The starting design is an antibody Fv that sits against the strands and a short helix of its target, an (S)-ureidoglycine aminohydrolase cupin domain-containing protein from Pseudomonadota. Every structure and every shift in binding described here is computed, not measured.

The target sequence: MTQIIVDHNPSEEKLKQLGVSSWSIWDCAPSKFPLNFDSATESAYVLEGEIHVTPQGGETVVIKAGDFVVFPKGLKSNWEVTKQLKKHYKHS

The starting design: VH: QVQLVQSGAEVKKPGASVKVSCKASGYTFTNYDMHWVRQAPGQGLEWIGKIETHDGETHFNQKFEDRATLTVDRSTSTVYMELSSLRSEDTAVYYCAKGLPSPSGYWGQGTTVTVSS VL: DIQMTQSPSSLSASVGDRVTITCRTSGNVYPFLAWYQQKPGKAPKLLIYNAKNLADAVPSRFSGSGSGTDYTLTISSLQPEDFATYYCQHSYDNLITFGGGTKVEIK

This is the structural model for those sequences.
Amino acid sequence: MTQIIVDHNPSEEKLKQLGVSSWSIWDCAPSKFPLNFDSATESAYVLEGEIHVTPQGGETVVIKAGDFVVFPKGLKSNWEVTKQLKKHYKHS
Amino acid sequence: QVQLVQSGAEVKKPGASVKVSCKASGYTFTNYDMHWVRQAPGQGLEWIGKIETHDGETHFNQKFEDRATLTVDRSTSTVYMELSSLRSEDTAVYYCAKGLPSPSGYWGQGTTVTVSS
Amino acid sequence: DIQMTQSPSSLSASVGDRVTITCRTSGNVYPFLAWYQQKPGKAPKLLIYNAKNLADAVPSRFSGSGSGTDYTLTISSLQPEDFATYYCQHSYDNLITFGGGTKVEIK
């Protein structure tokens, strides 16, 4: 089962222990598209912007600046980037 | 001002190995993956693989999995690409590239590797 | 593996022409499709990322369109500095593949 996990208020200690500031950066202009996580889980920390992510058969999750999120391997989803997005990410 | 400075041209014999370096400056090194792309004379672009500079994890084009090695030295902001068991068809210009694709992406100047007997 | 078929392999055009280059993928890569320009002896330069977004400092005469398996790079009015080879590239699922390239030559 593929559930998006959101931490809306991650502690500074958690972010430092994970090394988030060293992770890769990705950005995306406002847009809508399908996005599937076929080969890896993605952990992300949103620096700027906002996304609405709707899993197939699930309810929409709103993720915004300051949130930490995990998109599990096997997740099928539709993304709507509602504000210019910038995030750290790591695949595992 | 992003810079990716690659090591100089190499001439090798078939069966040898080559190691090309790519030194990065002007950005937060760990925030971008480093890719390697080659281009044989008169040919298109061919992706070799990438290294996630923050943890050293690698991903390869399956064509190169058994011969290519990517490593990173975070203290010098340098990535290395080693290609072993060289053949004449490995003659190409080898590029490092920051973030494929990234709007802030940048490519090194290229390193010519010539494999001839 | 997602394969890329880029067409045409070459074309001749005049300054001011509208140029269209296509890229077809064997599977859906949207939005992870990019376009590059390469001039002889130089490294490639990013033009378009995420299928439709202009990269930094790229003139607005360049545009990208498409979704699913069919993508297009358009140059609305070709300029002298646009004679180059163009490549599409997908980055779907942590893997990279380039198209075969399209050489745009002066007529």

Binder residues are labelled HC or LC for the heavy or light chain, and numbering is sequential along each chain. HC Asn31, in CDR-H1, hydrogen-bonds to the backbone of target Ser21, Trp23 and Ile25. Nearby, HC Asp33 bonds to target Ser24, and HC Thr30 and His54 rest against the helical end of that stretch. In CDR-L1, LC Tyr30, Pro31 and Phe32 cover a hydrophobic patch made of target Trp26, Phe33, Pro34 and Leu35. From CDR-L3, LC Tyr92 and Asp93 hydrogen-bond to target Asp38 and Ser39.

The first variant is LC P31I, replacing a proline that rests on target Phe33. Against the starting design, it is predicted to be far better. The pose shifts, the isoleucine lies on target Ala29 and Ser31, and LC Phe32 trades target Leu35 for Cys28 and Phe33. LC Asn50 also reaches target Ala29, although LC Asp93 loses its hydrogen bond. A larger hydrophobic side chain on a less constrained backbone probably lets the loop seat better. This variant becomes the running best.

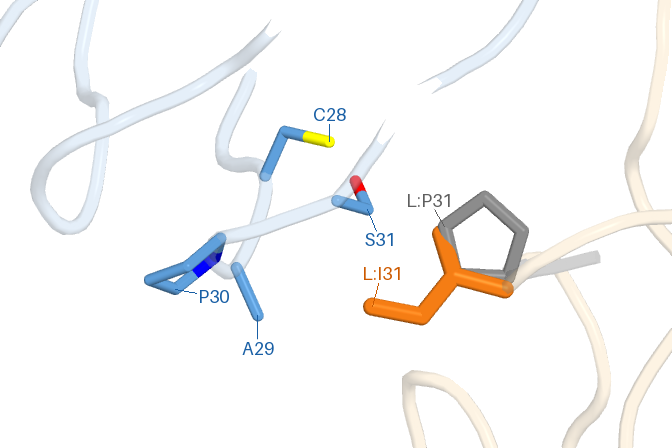
LC P31I beside target Ala29 and Ser31, with the old binder laid onto the new pose, the old side chain gray, the new one orange and target residues blue. Each close-up shows one of several predicted models, with close polar atoms joined by dashes; some don't hold up in repeat predictions, and the text doesn't count them.

LC Y30D puts an aspartate in place of the ring covering target Phe33 and Pro34. The predicted outcome is a large loss of affinity. In a shifted pose, the aspartate meets target Leu35, and LC Ile31 leaves target Ala29 and Ser31 for Phe33. A small charged group is likely a poor partner for this nonpolar surface.

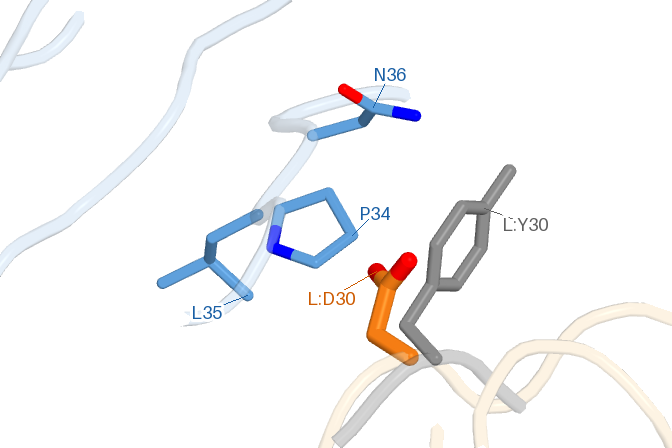
LC Y30D near target Pro34, Leu35 and Asn36, with the old binder overlaid on the new pose.

LC Y30W + F32L changes both that tyrosine and the phenylalanine lying against target Trp26, Cys28 and Phe33. If we introduce the pair, we see much looser predicted binding. The Fv docks differently, with the tryptophan on target Phe37, Ala40 and His91 and the leucine on target Trp26 and Tyr89. Both new residues are hydrophobic, so shape seems to matter too, though we cannot divide the loss between them.

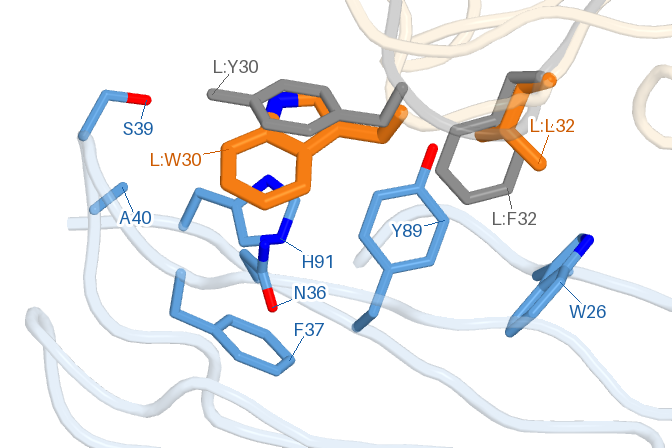
LC Y30W + F32L among target Trp26, Phe37, Ala40, Tyr89 and His91, with the old binder overlaid on the new pose.

HC D55E + LC F32W lengthens a CDR-H2 acid that grazes target His91 and enlarges the ring on target Trp26, Cys28 and Phe33. Compared with the running best, the variant is predicted to be worse. The glutamate only brushes target Lys90 and His91. The tryptophan keeps target Trp26 and Phe33 but misses Cys28, and LC Tyr92 loses a hydrogen bond it had made to the backbone of target Pro34. The bigger ring may fit less well, but neither change is tested alone.

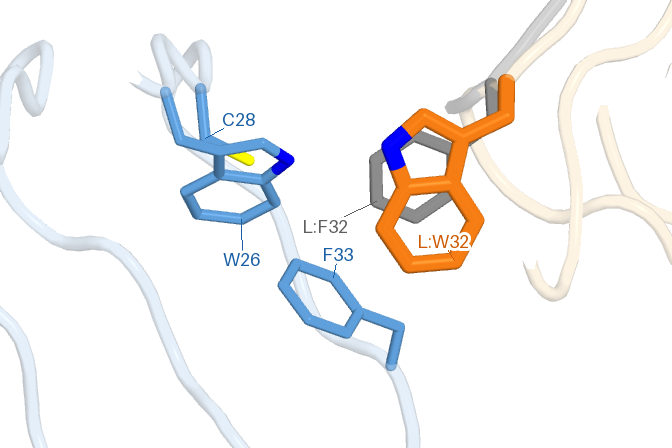
LC F32W shown with target Trp26, Cys28 and Phe33.

LC I31R replaces the isoleucine on target Ala29 and Ser31. Here the prediction is a loss of affinity. The arginine finds no stable contact, whereas both proline and isoleucine touch the target. This site appears to prefer a compact nonpolar group to a long charged one.

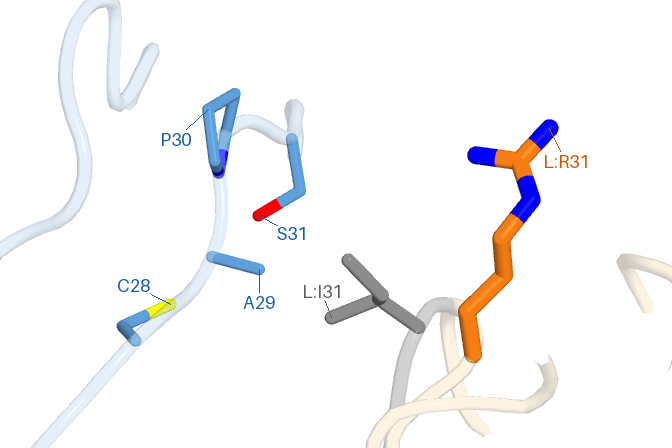
LC I31R beside the target stretch from Cys28 to Ser31.

HC L100T alters a CDR-H3 leucine that has no consistent contact with the target. With this change, predicted binding holds about steady. The threonine meets target Tyr89, HC Tyr32 reaches target Ile25, and HC Pro101 reaches target Trp26. The contacts do not explain why these additions bring no benefit, and the leucine stays.

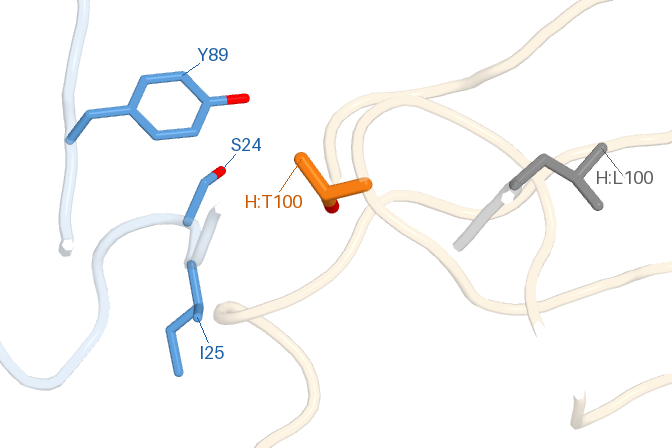
HC L100T near target Ser24, Ile25 and Tyr89, with the old binder overlaid on the new pose.

HC D33I removes an acid that, in the running best, lightly touches target Ser24 and Tyr89. Against that design, the variant is computed to be far worse. The isoleucine skims the same residues, but the pose shifts. Despite some new heavy-chain contacts, HC Thr30 loses a hydrogen bond to target Ser22, LC Tyr30 leaves target Phe33, and LC Ile31 leaves target Ala29. The hydroxyls of target Ser24 and Tyr89 probably favor a neighbor that can accept hydrogen bonds, which isoleucine's side chain cannot.

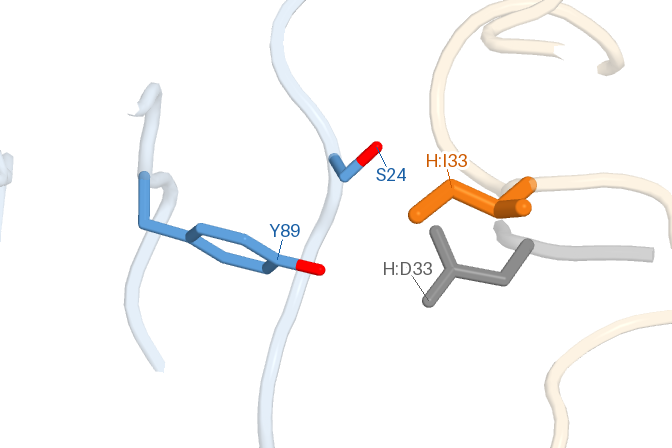
HC D33I next to target Ser24 and Tyr89.

HC E52A + P103R trims a CDR-H2 glutamate that brushes target His91 and replaces a CDR-H3 proline with no settled contact. The predicted outcome is a gain of affinity. The alanine just reaches target Ser24, and the arginine lightly touches target Asp27 and Gln84. Elsewhere, HC Tyr32 settles on target Ile25 and HC Glu57 hydrogen-bonds to target His91. Replacing the rigid proline could help, as could removing an acid from the interface, but neither effect is isolated. Both changes enter the running best.

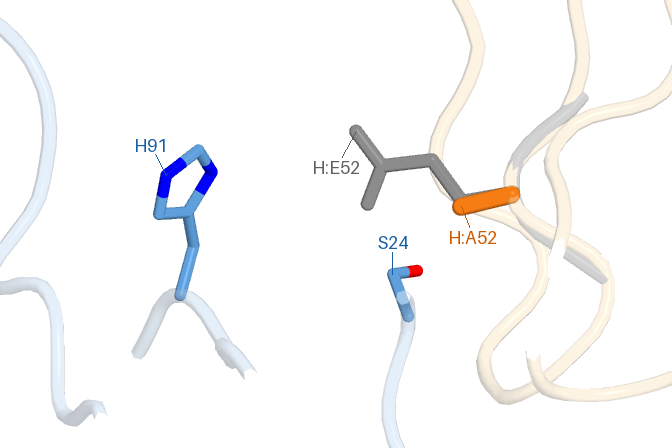
HC E52A with target Ser24 and His91.

HC S102N changes another CDR-H3 residue without a regular partner on the target. When we introduce it, we see essentially steady predicted binding. The asparagine finds no partner either, and HC Tyr32 slips off target Ile25. The position seems to contribute little, and the serine is kept.

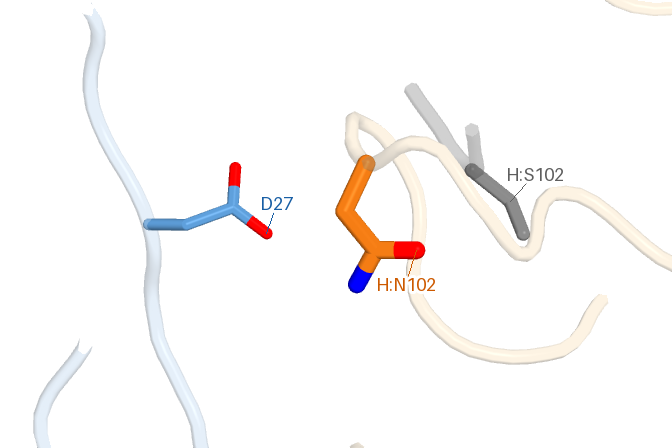
HC S102N shown with target Asp27.

HC N31S + R103L shortens the asparagine bonded to the backbone of target Ser21, Trp23 and Ile25, and replaces the arginine near target Asp27 and Gln84. Relative to the running best, the pair is predicted to be far worse. The serine still lies against target Ile25 and keeps that main-chain bond, but the bonds to target Ser21 and Trp23 are gone. The leucine grazes target Asp27, while HC Glu57 and LC Asn50 lose hydrogen bonds to target His91 and Ala29. Serine may be too short to do the asparagine's job, though this variant alone cannot separate the changes.

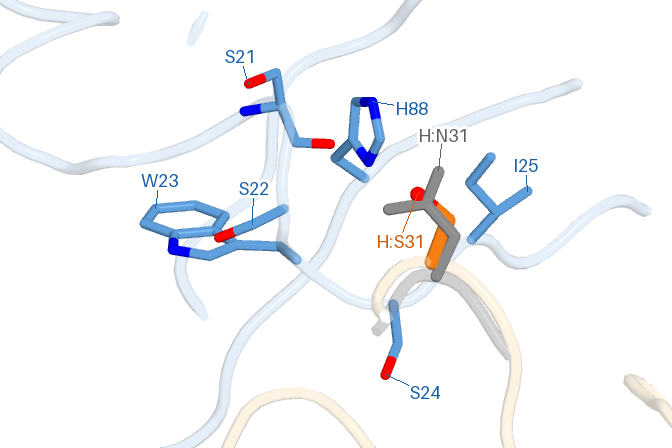
HC N31S along the target stretch from Ser21 to Ile25.

LC F32D swaps the ring on target Trp26, Cys28 and Phe33 for an acid. The computed outcome is a steep drop in affinity. The Fv adopts a different pose, in which the aspartate touches target Trp26 and hydrogen-bonds to Tyr89. The nonpolar patch probably tolerates a charge poorly and needs the ring to hold the loop in place.

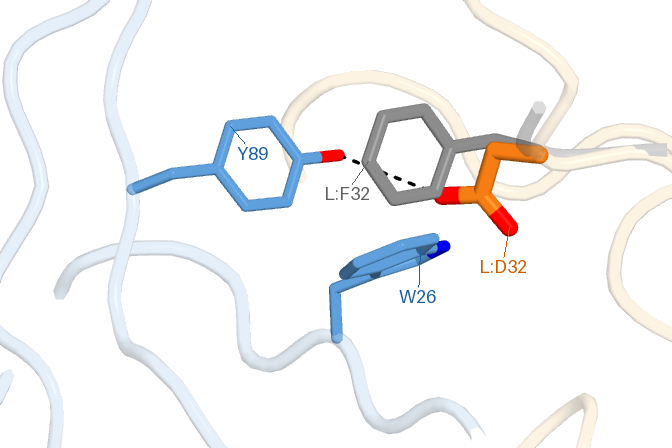
LC F32D with target Trp26 and Tyr89, and the old binder overlaid on the new pose.

HC R103L now comes alone, removing the arginine from the vicinity of target Asp27 and Gln84. If we make this change, predicted binding stays about the same. The leucine again grazes target Asp27, and HC His54 loses a hydrogen bond to target Ser24. The positive charge therefore looks dispensable, which points to HC N31S as the likely source of the loss in the earlier pair. The running best retains its arginine.

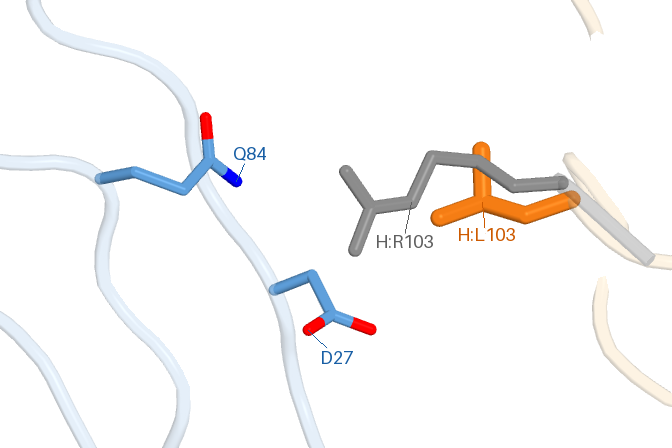
HC R103L near target Asp27 and Gln84.

LC N53S shortens a CDR-L2 asparagine that just reaches target Ala29. The variant is predicted to be roughly equivalent to the running best. The serine makes no lasting contact, suggesting that this light touch matters little. The asparagine stays.

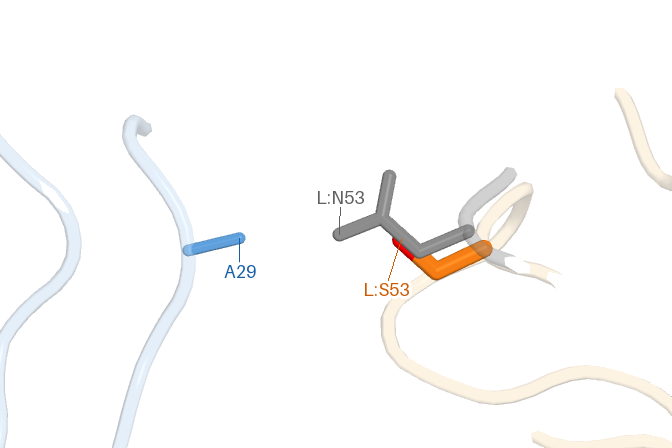
LC N53S shown with target Ala29.

HC E57Y replaces the CDR-H2 glutamate hydrogen-bonded to target His91. The prediction is a gain of affinity. The tyrosine lies against target His91 and Ser92, and HC Asn31 and His54 both pick up contacts with target Ser22. In exchange, HC Tyr32 leaves target Ile25, and HC His54 and LC Asn50 lose hydrogen bonds to target Ser24 and Ala29. A broad ring probably covers this end of the strand better than an acid does. The change joins the running best.

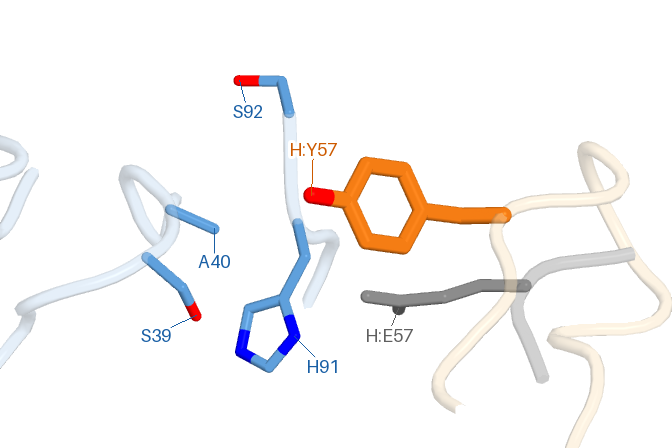
HC E57Y with target Ser39, Ala40, His91 and Ser92.

HC N31K + H54L replaces the asparagine now bonded to the backbone of target Ser21, Ser22, Trp23 and Ile25, and the histidine resting on target Ser22, Trp23, Ser24 and Lys90. With both in place, we see much looser predicted binding. The lysine keeps only the contacts with target Ile25, and the leucine only those with target Trp23 and Lys90. HC Thr30 loses packing against target Ser22, and HC Asp33 its bonds to target Ser24 and Tyr89. As with serine, losing the asparagine's amide is a plausible cause, though the histidine change may contribute.

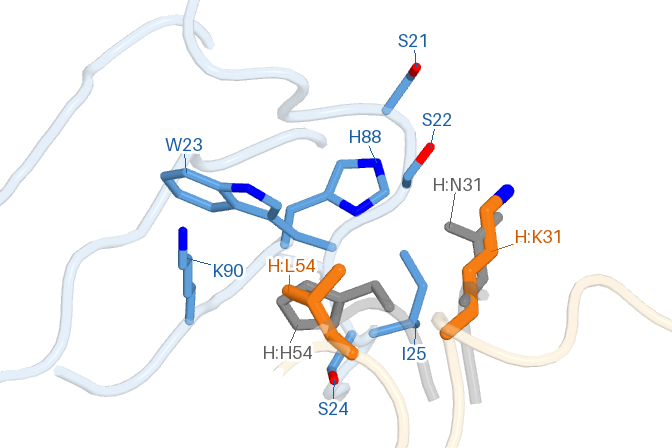
HC N31K + H54L with target Ser21 to Ile25, His88 and Lys90.

HC Y57D exchanges the ring on target His91 and Ser92 for a short acid. Against the running best, it is predicted to be worse. The aspartate has no stable partner. HC His54 and LC Asn50 regain contacts with target Ser24 and Ala29, but HC Asn31 and His54 let go of target Ser22, and HC Asp33 loses its bond to target Tyr89. Both acids trail tyrosine here, which suggests that reach and ring surface matter.

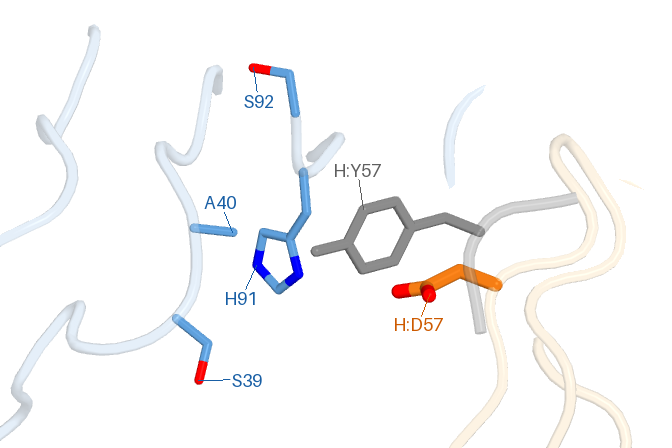
HC Y57D with target Ser39, Ala40, His91 and Ser92.

The best design overall carries LC P31I and HC E52A + E57Y + P103R. It is predicted to bind far better than the start, with a confidently modelled interface.

Its sequence: VH: QVQLVQSGAEVKKPGASVKVSCKASGYTFTNYDMHWVRQAPGQGLEWIGKIATHDGYTHFNQKFEDRATLTVDRSTSTVYMELSSLRSEDTAVYYCAKGLPSRSGYWGQGTTVTVSS VL: DIQMTQSPSSLSASVGDRVTITCRTSGNVYIFLAWYQQKPGKAPKLLIYNAKNLADAVPSRFSGSGSGTDYTLTISSLQPEDFATYYCQHSYDNLITFGGGTKVEIK

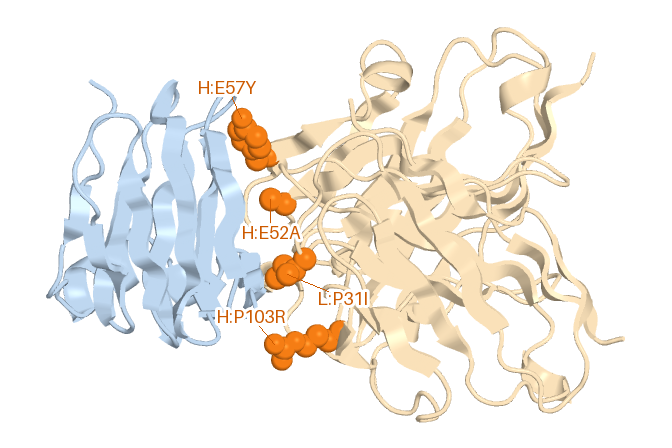
The whole final complex, with the target pale blue, the binder pale orange and the side chains that differ from the start as orange spheres.

The predictions favor a binder that pairs nonpolar packing from CDR-L1 with hydrogen bonding from CDR-H1. On the light chain, that means LC Tyr30 over target Phe33 and Pro34, a branched hydrophobic residue such as LC Ile31 on target Ala29 and Ser31, and LC Phe32 against target Trp26, Cys28 and Phe33. Charges are best avoided at all three, and the variants that resize the rings also fare worse.

On the heavy chain, they favor the amide of HC Asn31 along the target backbone from Ser21 to Trp23, an acceptor such as HC Asp33 beside target Ser24 and Tyr89, and an aromatic ring rather than an acid at HC position 57, against target His91 and Ser92. HC His54 is worth keeping, though it is never changed alone. HC Ala52 and Arg103 help as a pair, and although the arginine forms a salt bridge with target Asp27 in the final model, leucine does about as well where it is tried. HC positions 100 and 102 and LC position 53 appear tolerant of the changes made there.